Redesigning a minibinder for an SRPBCC domain-containing protein

The target is an SRPBCC domain-containing protein from the FCB group of bacteria, and the sequence used here may cover only one of its domains.

Target sequence: MPAIRHLLTINAPPERIYKALTEEDGLQSWWTVGAKTRPNVGSKATFDFGSHFHNEMRIDDLRPVDRVVWTCVDGDEEWIGTHYSFELTRVPGGTELRFAHTNWQGETDFFATCSYNWAYYLSSLKEYCEKGEGRPYTGN

Starting minibinder, 64 residues: NEFDNLERAEIALTKSEGEYFAIVTLTTKDGDVQAVVEEPDGREAVRRAARKALRRYREVRREQ

This is the structural model for those sequences.
């Protein structure tokens, strides 16, 4: 099964990154202002990118300062059933983030575009955690 | 008994670069409820995280 994978270092404590991944105001600051979440395992989170993209994720794992896992349960047909994992490892001077978007059915044009867009938004997460300013989708 | 669904409460407090991070996890029969707070004061971090987690626990109970 194809997977999108990114590996990056964020010069921030893993606790700050975990907070940015799990709290609604964090998700709204680096990914989309249209993020809504109930931070419970088994609950759903929604991410609205205007007319381009809208997704609903089930929260599968919230392992403090270690791992966050979601599954797309509604939205774009190619995203439904795919998994998102954010794994955090404490390293000297910061945190290593291992990102994966897995269980795709194929390496389509949309898969390729998402690979590029994930790089953009993971850099937004990095800027948010390091400097307090992310680059979320704002609807224009 | 509003807490009959609650099985465990955990508080983790860590300090990094002059900030405290408090994570409160409430393990319930219907899943975990969690809150994460960053504050320069450790007592305030714990207080805010606990209050936030408890509020979220009560919201989950109302939806059941």
């Amino acid at each position: 099964m194809p997977a999108i994978r990114h590996l990056l270092t964020i010069n921030a404590p893993p606790e700050r990154i975990y907070k940015a991944l799990t709290e609604e105001d964090g998700l709204q600051s680096w990914w989309t202002v249209g993020a809504k979440t109930r931070p419970n395992v088994g609950s759903k989170a929604t991410f609205d990118f205007g007319s381009h993209f809208h997704n609903e994720m089930r929260i599968d794992d919230l392992r403090p300062v270690d791992r966050v896992v979601w599954t797309c349960v509604d939205g774009d047909e190619e995203w439904i059933g795919t998994h998102y994992s954010f794994e955090l490892t404490r390293v000297p001077g910061g945190t290593e983030l291992r990102f994966a978007h897995t269980n795709w059915q194929g390496e389509t044009d949309f898969f390729a575009t998402c690979s590029y867009n994930w790089a953009y938004y993971l850099s937004s997460l990095k800027e948010y955690c390091e400097k307090g300013e992310g680059r979320p989708y704002t609807g224009n | 008994n509003e807490f009959d669904n609650l099985e465990r409460a955990e508080i983790a407090l860590t300090k990094s670069e002059g900030e405290y991070f408090a994570i409160v996890t409430l393990t319930t029969k219907d899943g975990d409820v969690q809150a994460v707070v960053e504050e320069p004061d450790g007592r305030e971090a714990v207080r805010r995280a606990a209050r936030k987690a408890l509020r979220r626990y009560r919201e989950v109970r109302r939806e059941q």

The site on the target includes the helical residues E15, R16, Y18, K19 and T22, flanked by the loop residues P13 and E23. It also takes in a loop running from R38 to V41 and a patch formed by L62, P64 and V65. The binder faces it with three strands and a helix.

All structures and outcomes here are computed predictions, with no experiment to confirm them. Every replacement is in the binder, and each round modifies and is compared with the current lead, initially the starting design.

Is F21->H + T25->E affinity-enhancing, affinity-reducing or neutral? It is predicted to be strongly affinity-reducing, and the starting design stays. On the binder's second strand, F21 lies against target P13, E15 and R16, while T25 only grazes target P64. The variant cannot be placed reliably on the target. Losing the hydrophobic ring is a plausible cause, but the replacements are not tested separately.

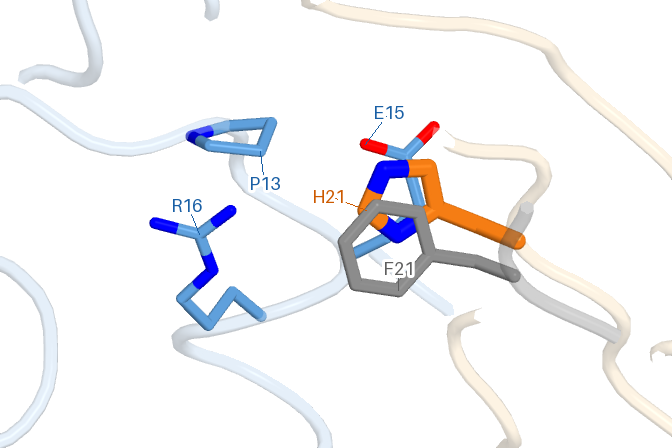
F21->H beside target P13, E15 and R16, with the old side chain gray, the new one orange and target residues blue. Dashes in these pictures mark polar contacts in a single prediction; the text follows the consensus of the predictions, so the two can differ.

Does binding get worse or better with R56->Y? Much better, the prediction says, and this becomes the current lead. In the binder's helix, R56 forms a salt bridge with target E23 and rests on target P39. Tyrosine hydrogen-bonds to E23, keeps P39 and also lies against target R38, probably suiting that arginine better than another positive charge does. Elsewhere, binder E17 gains contacts with target P13 and R16, and binder D32 gains a backbone hydrogen bond to target N40.

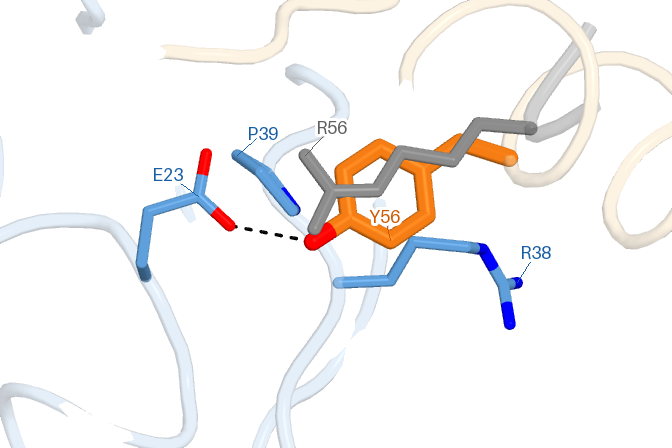
R56->Y with target E23, R38 and P39.

Is it true that E19->M + K52->R leaves binding unaffected? No, predicted binding rises, and both replacements carry forward. Binder position 19, on the second strand, only brushes target R16 before and after. At helix position 52, arginine preserves lysine's salt bridge to target E23. The contacts do not explain the gain or show which replacement supplies it.

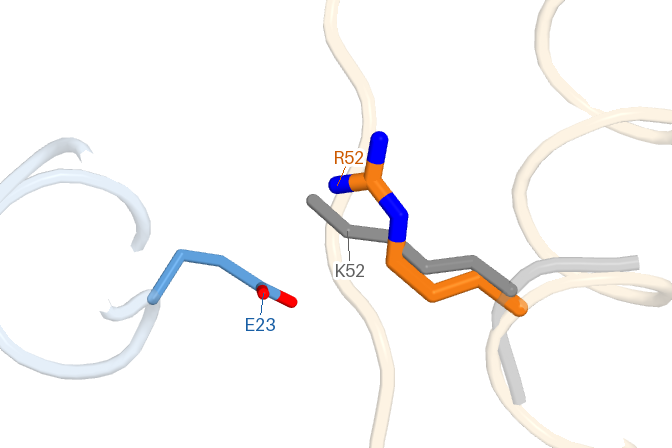
K52->R with target E23.

Is binding gained or reduced with Q34->M + Y56->R? Sharply reduced, as modelled, so the current lead stands. On the binder's third strand, Q34 hydrogen-bonds to target Y18 and to the backbones of target P39 and L62. Methionine touches target Y18, L62 and P64 without those bonds. Restoring binder R56 also undoes an earlier gain, and binder positions 56, 59 and 60 all lose touch with target R38, leaving methionine's own cost unclear.

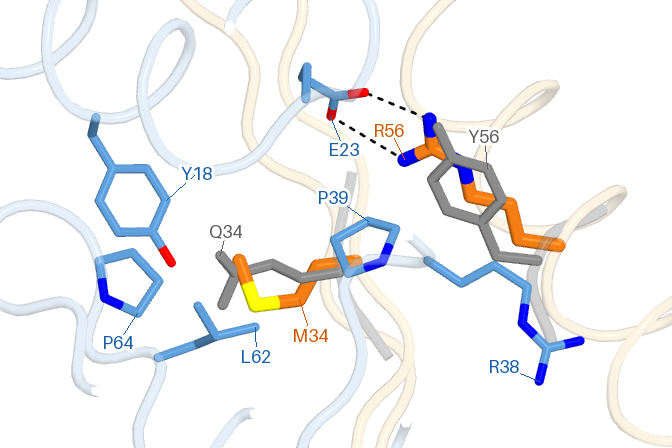
Q34->M + Y56->R with target Y18, E23, R38, P39, L62 and P64.

What is the net effect of Q34->V + V60->A? A large net loss in predicted binding, and neither is kept. Binder V34 retains the backbone pairing with target P39, but its side chain cannot hydrogen-bond to target Y18 or L62. In the binder's helix, V60 leans on target R38 and N40, whereas the smaller alanine scarcely reaches N40. Either loss could matter.

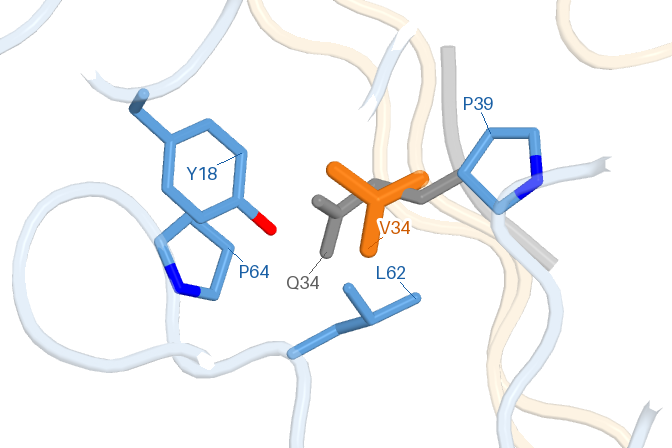
Q34->V with target Y18, P39, L62 and P64.

Does V33->I + V36->T count as affinity-enhancing, affinity-reducing or neutral? Affinity-enhancing in the prediction, and both third-strand replacements join the current lead. Binder I33 meets target N40 as valine did. Binder T36 keeps the contact with target K19 and the backbone hydrogen bond to target E23, but gives up target Y18. Threonine may suit these charged neighbours while preserving valine's strand-friendly branching, though neither replacement can be credited alone.

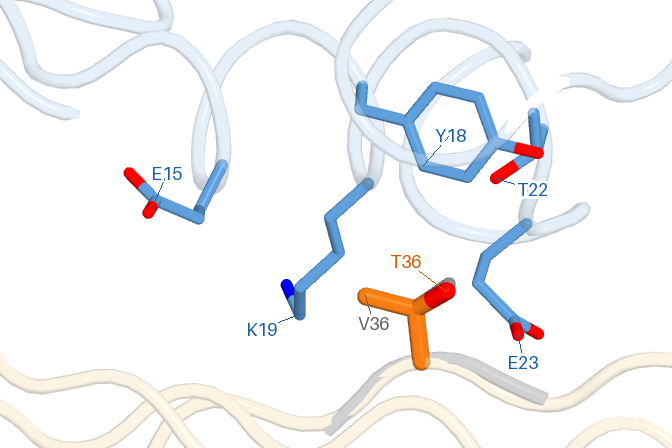
V36->T with target E15, Y18, K19, T22 and E23.

Is binding worse or better with E38->R + Y56->R? Much worse, by prediction, and the pair is dropped. Binder E38, on the third strand, forms a salt bridge with target R16 and touches target K19, so an arginine there would probably be repelled. The favorable binder Y56 is lost too, and no dependable model of the complex emerges.

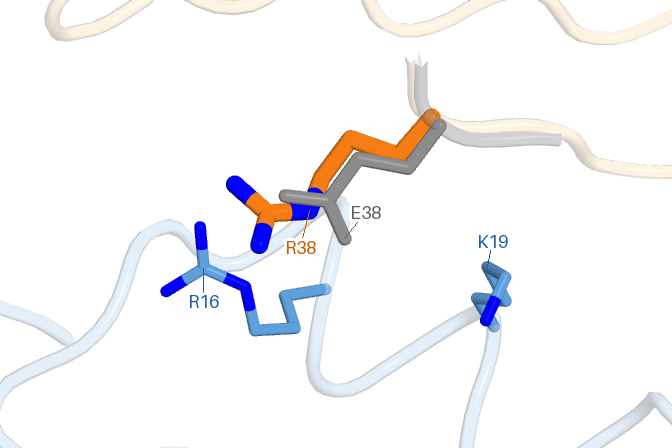
E38->R, with the variant laid onto the earlier design's pose, beside target R16 and K19.

Would R52->F leave binding unaffected? No, computed binding drops steeply, and binder R52 stays. Phenylalanine cannot reproduce arginine's salt bridge to target E23, and the variant's position on the target becomes uncertain. Since lysine and arginine both make that bridge, positive charge appears to matter here.

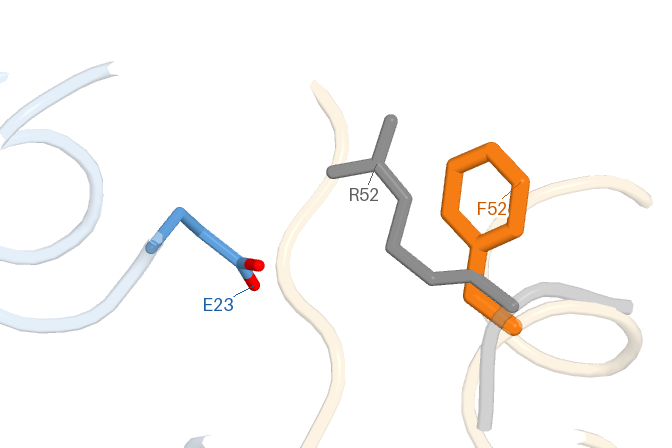
R52->F with target E23.

Is binding gained or reduced with E17->W? Neither; predicted binding is about the same, and the current lead remains. Binder E17 sits in a loop against target P13. Tryptophan extends that contact to target N11, A12, G93 and G94, and binder S16 gains a hydrogen bond to target E15. Covering more surface brings no evident benefit here.

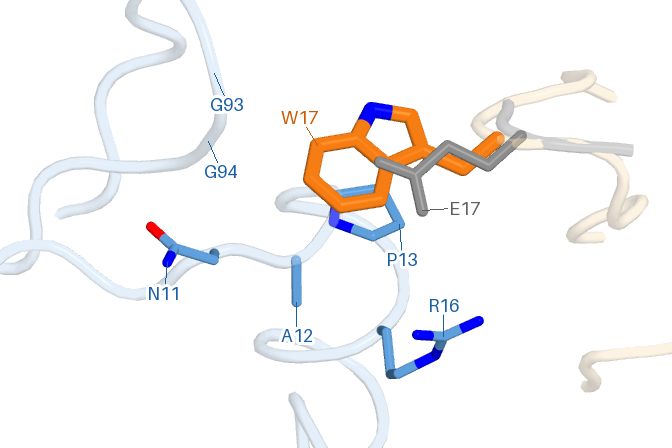
E17->W with target N11, A12, P13, R16, G93 and G94.

What is the net effect of giving the current lead F21->Q + T36->E? A heavy net loss in modelled binding, so both are discarded. Glutamine removes the ring that covers target P13, E15 and R16, while glutamate puts a negative charge where the binder's backbone bonds to target E23. Either could hurt, but the modelled complex is too uncertain to reveal the new contacts.

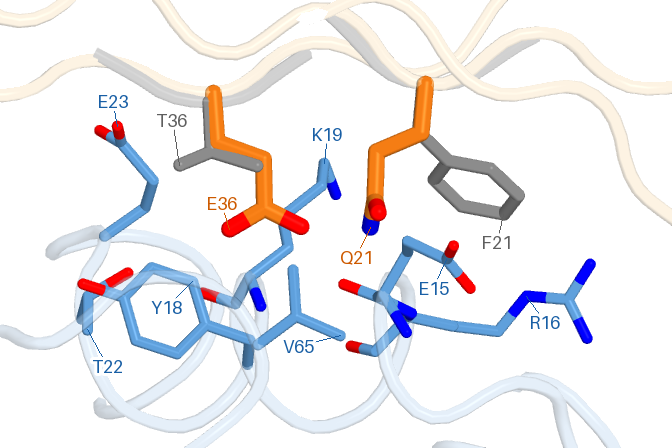
F21->Q + T36->E, laid onto the earlier design's pose, with target E15, R16, Y18, K19, T22, E23 and V65.

How should T36->P + R52->A be classed: enhancing, reducing or neutral? It greatly reduces predicted affinity and is not adopted. Binder P36 touches target K19 and E23, but the backbone hydrogen bond to E23 disappears, consistent with proline having no amide hydrogen. Binder A52 loses the salt bridge and makes no lasting contact. Both replacements thus remove polar links to target E23.

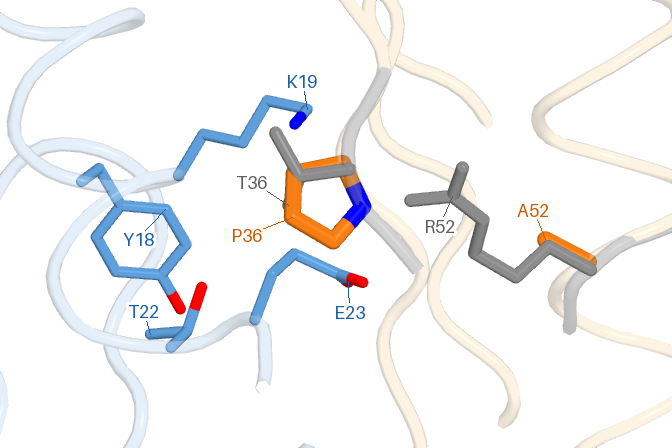
T36->P + R52->A with target Y18, K19, T22 and E23.

Does E17->Q make binding worse or better? Most likely neither, according to the prediction, so binder E17 stays. Glutamine rests on target P13 just as glutamate does, and binder I23 picks up contact with target P64. The negative charge at this loop position seems dispensable.

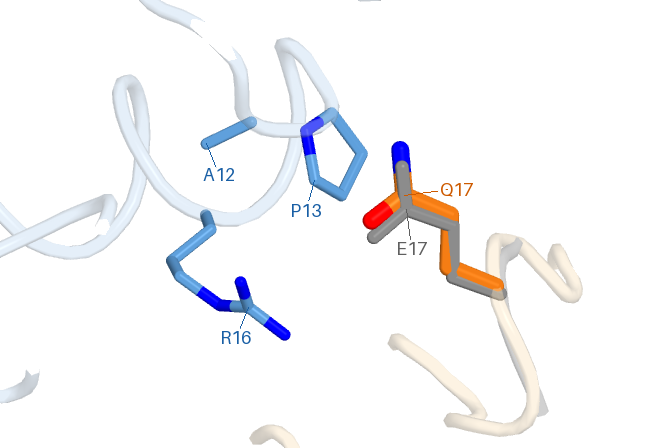
E17->Q with target A12, P13 and R16.

Is it true that Y56->K leaves binding unaffected? No, predicted binding falls a long way, and tyrosine is retained. Like arginine, lysine forms a salt bridge with target E23 and touches target P39 but misses target R38. Binder D32 also loses its hydrogen bond to target N40, and binder Q34 its bonds to target P39 and L62. The ring may help seat the neighbouring strand.

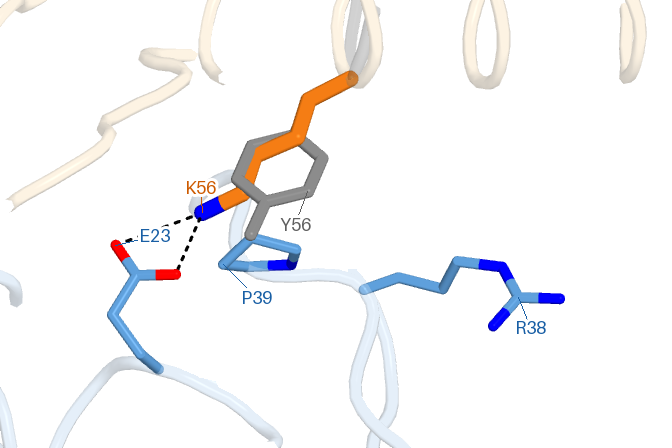
Y56->K with target E23, R38 and P39.

Is binding gained or reduced with M19->Y? Neither; it is essentially unchanged as computed, and binder M19 remains. Both side chains only skim target R16, which suggests that this position contributes little directly.

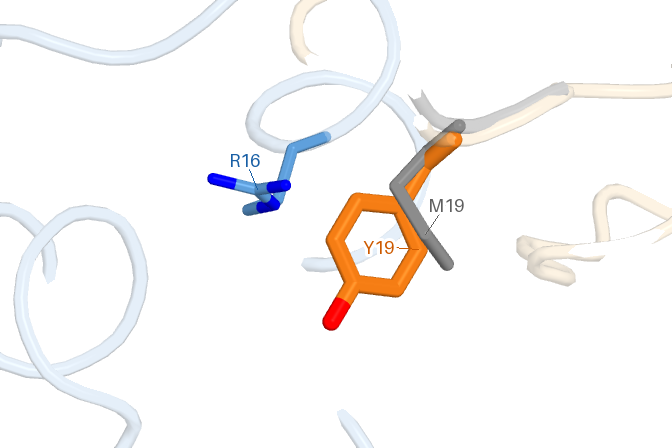
M19->Y with target R16.

What net effect does E63->L have? A large net loss in predicted binding, so it is rejected. Binder E63, at the end of the helix, forms a salt bridge with target R38, which the uncharged leucine hardly contacts. Binder V60 also parts from that arginine, and binder D32 loses its bond to target N40. The bridge probably holds this end of the helix against the target's loop.

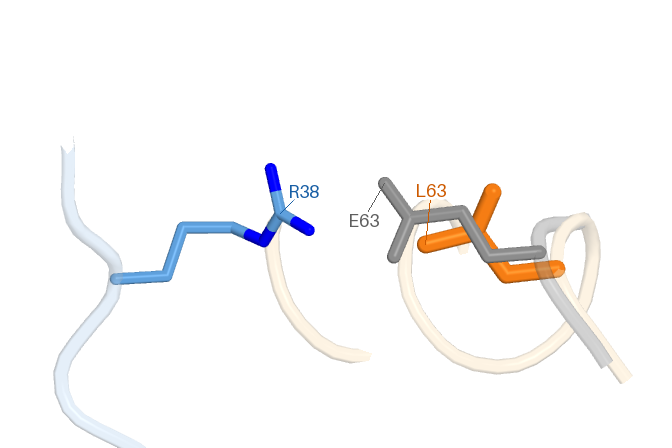
E63->L with target R38.

Is T36->I + E63->V affinity-enhancing, affinity-reducing or neutral? Strongly affinity-reducing, as modelled, and the current lead holds. Binder I36 keeps the backbone bond to target E23 and reaches target Y18, but binder V63 has no stable contact with the target. The same binder V60 and D32 contacts vanish as with leucine, and binder I23 leaves target Y18. The missing salt bridge could account for the loss, so isoleucine's effect is unresolved.

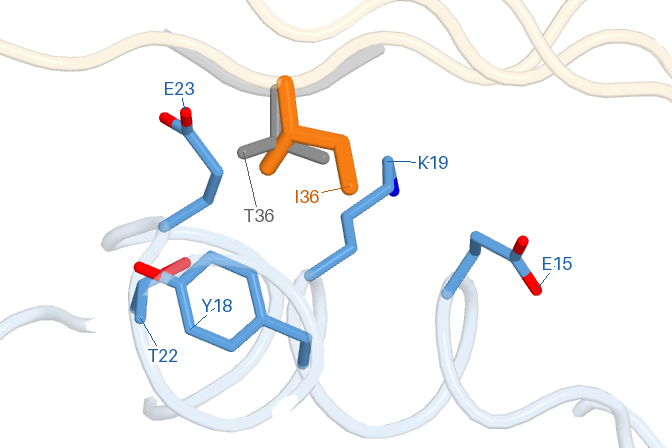
T36->I with target E15, Y18, K19, T22 and E23.

Does binding get worse or better with T14->Y + E59->W? Far worse, in the prediction, and neither carries forward. On the binder's first strand, position 14 trades a hydrogen bond to target E15 for packing against target E15 and V65. Helix position 59 trades its salt bridge with target R38 for packing, and binder Y56 loses contact with that arginine. The bulky rings seem poor substitutes for the polar links, though their separate effects are unknown.

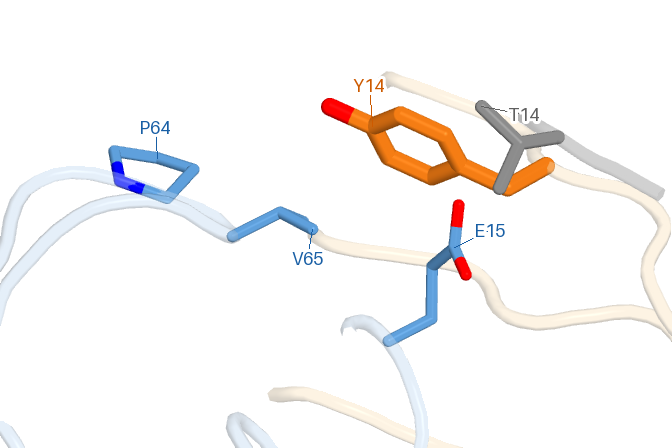
T14->Y with target E15, P64 and V65.

The best design overall carries E19->M + V33->I + V36->T + K52->R + R56->Y. It is predicted to bind far better than the starting design, with a confidently modelled interface.

Final sequence: NEFDNLERAEIALTKSEGMYFAIVTLTTKDGDIQATVEEPDGREAVRRAARRALRYYREVRREQ

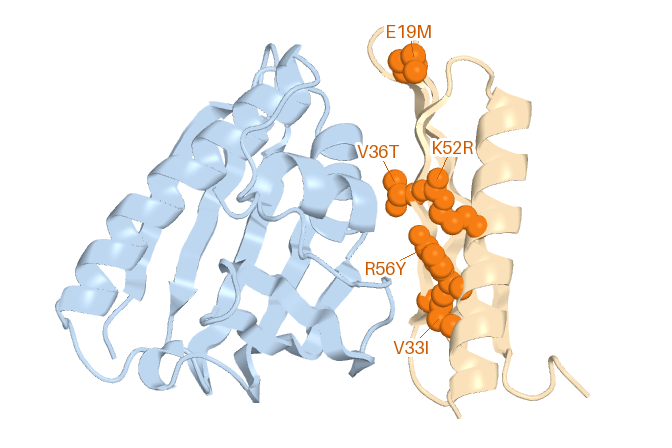
The final complex, with the target pale blue, the binder pale orange and side chains that differ from the start as orange spheres.

What does this target want from a binder? Along the binder's helix, the predictions favor tyrosine at 56 to span target E23, R38 and P39, a positive side chain at 52 for target E23, and glutamate at 63 for target R38. Single replacements support each of these choices.

With less certainty, since the evidence comes from paired replacements, they favor the binder's hydrophobic ring at F21, hydrogen-bonding side chains at T14 and Q34, and I33 together with T36, whose backbone bonds to target E23. The same goes for acidic binder E38 and E59, opposite target R16 and R38 respectively. Binder positions 17 and 19 tolerate the replacements tried. The predictions argue against a positive charge at binder position 56, and against exchanging the salt bridges to target E23 and R38 for hydrophobic side chains.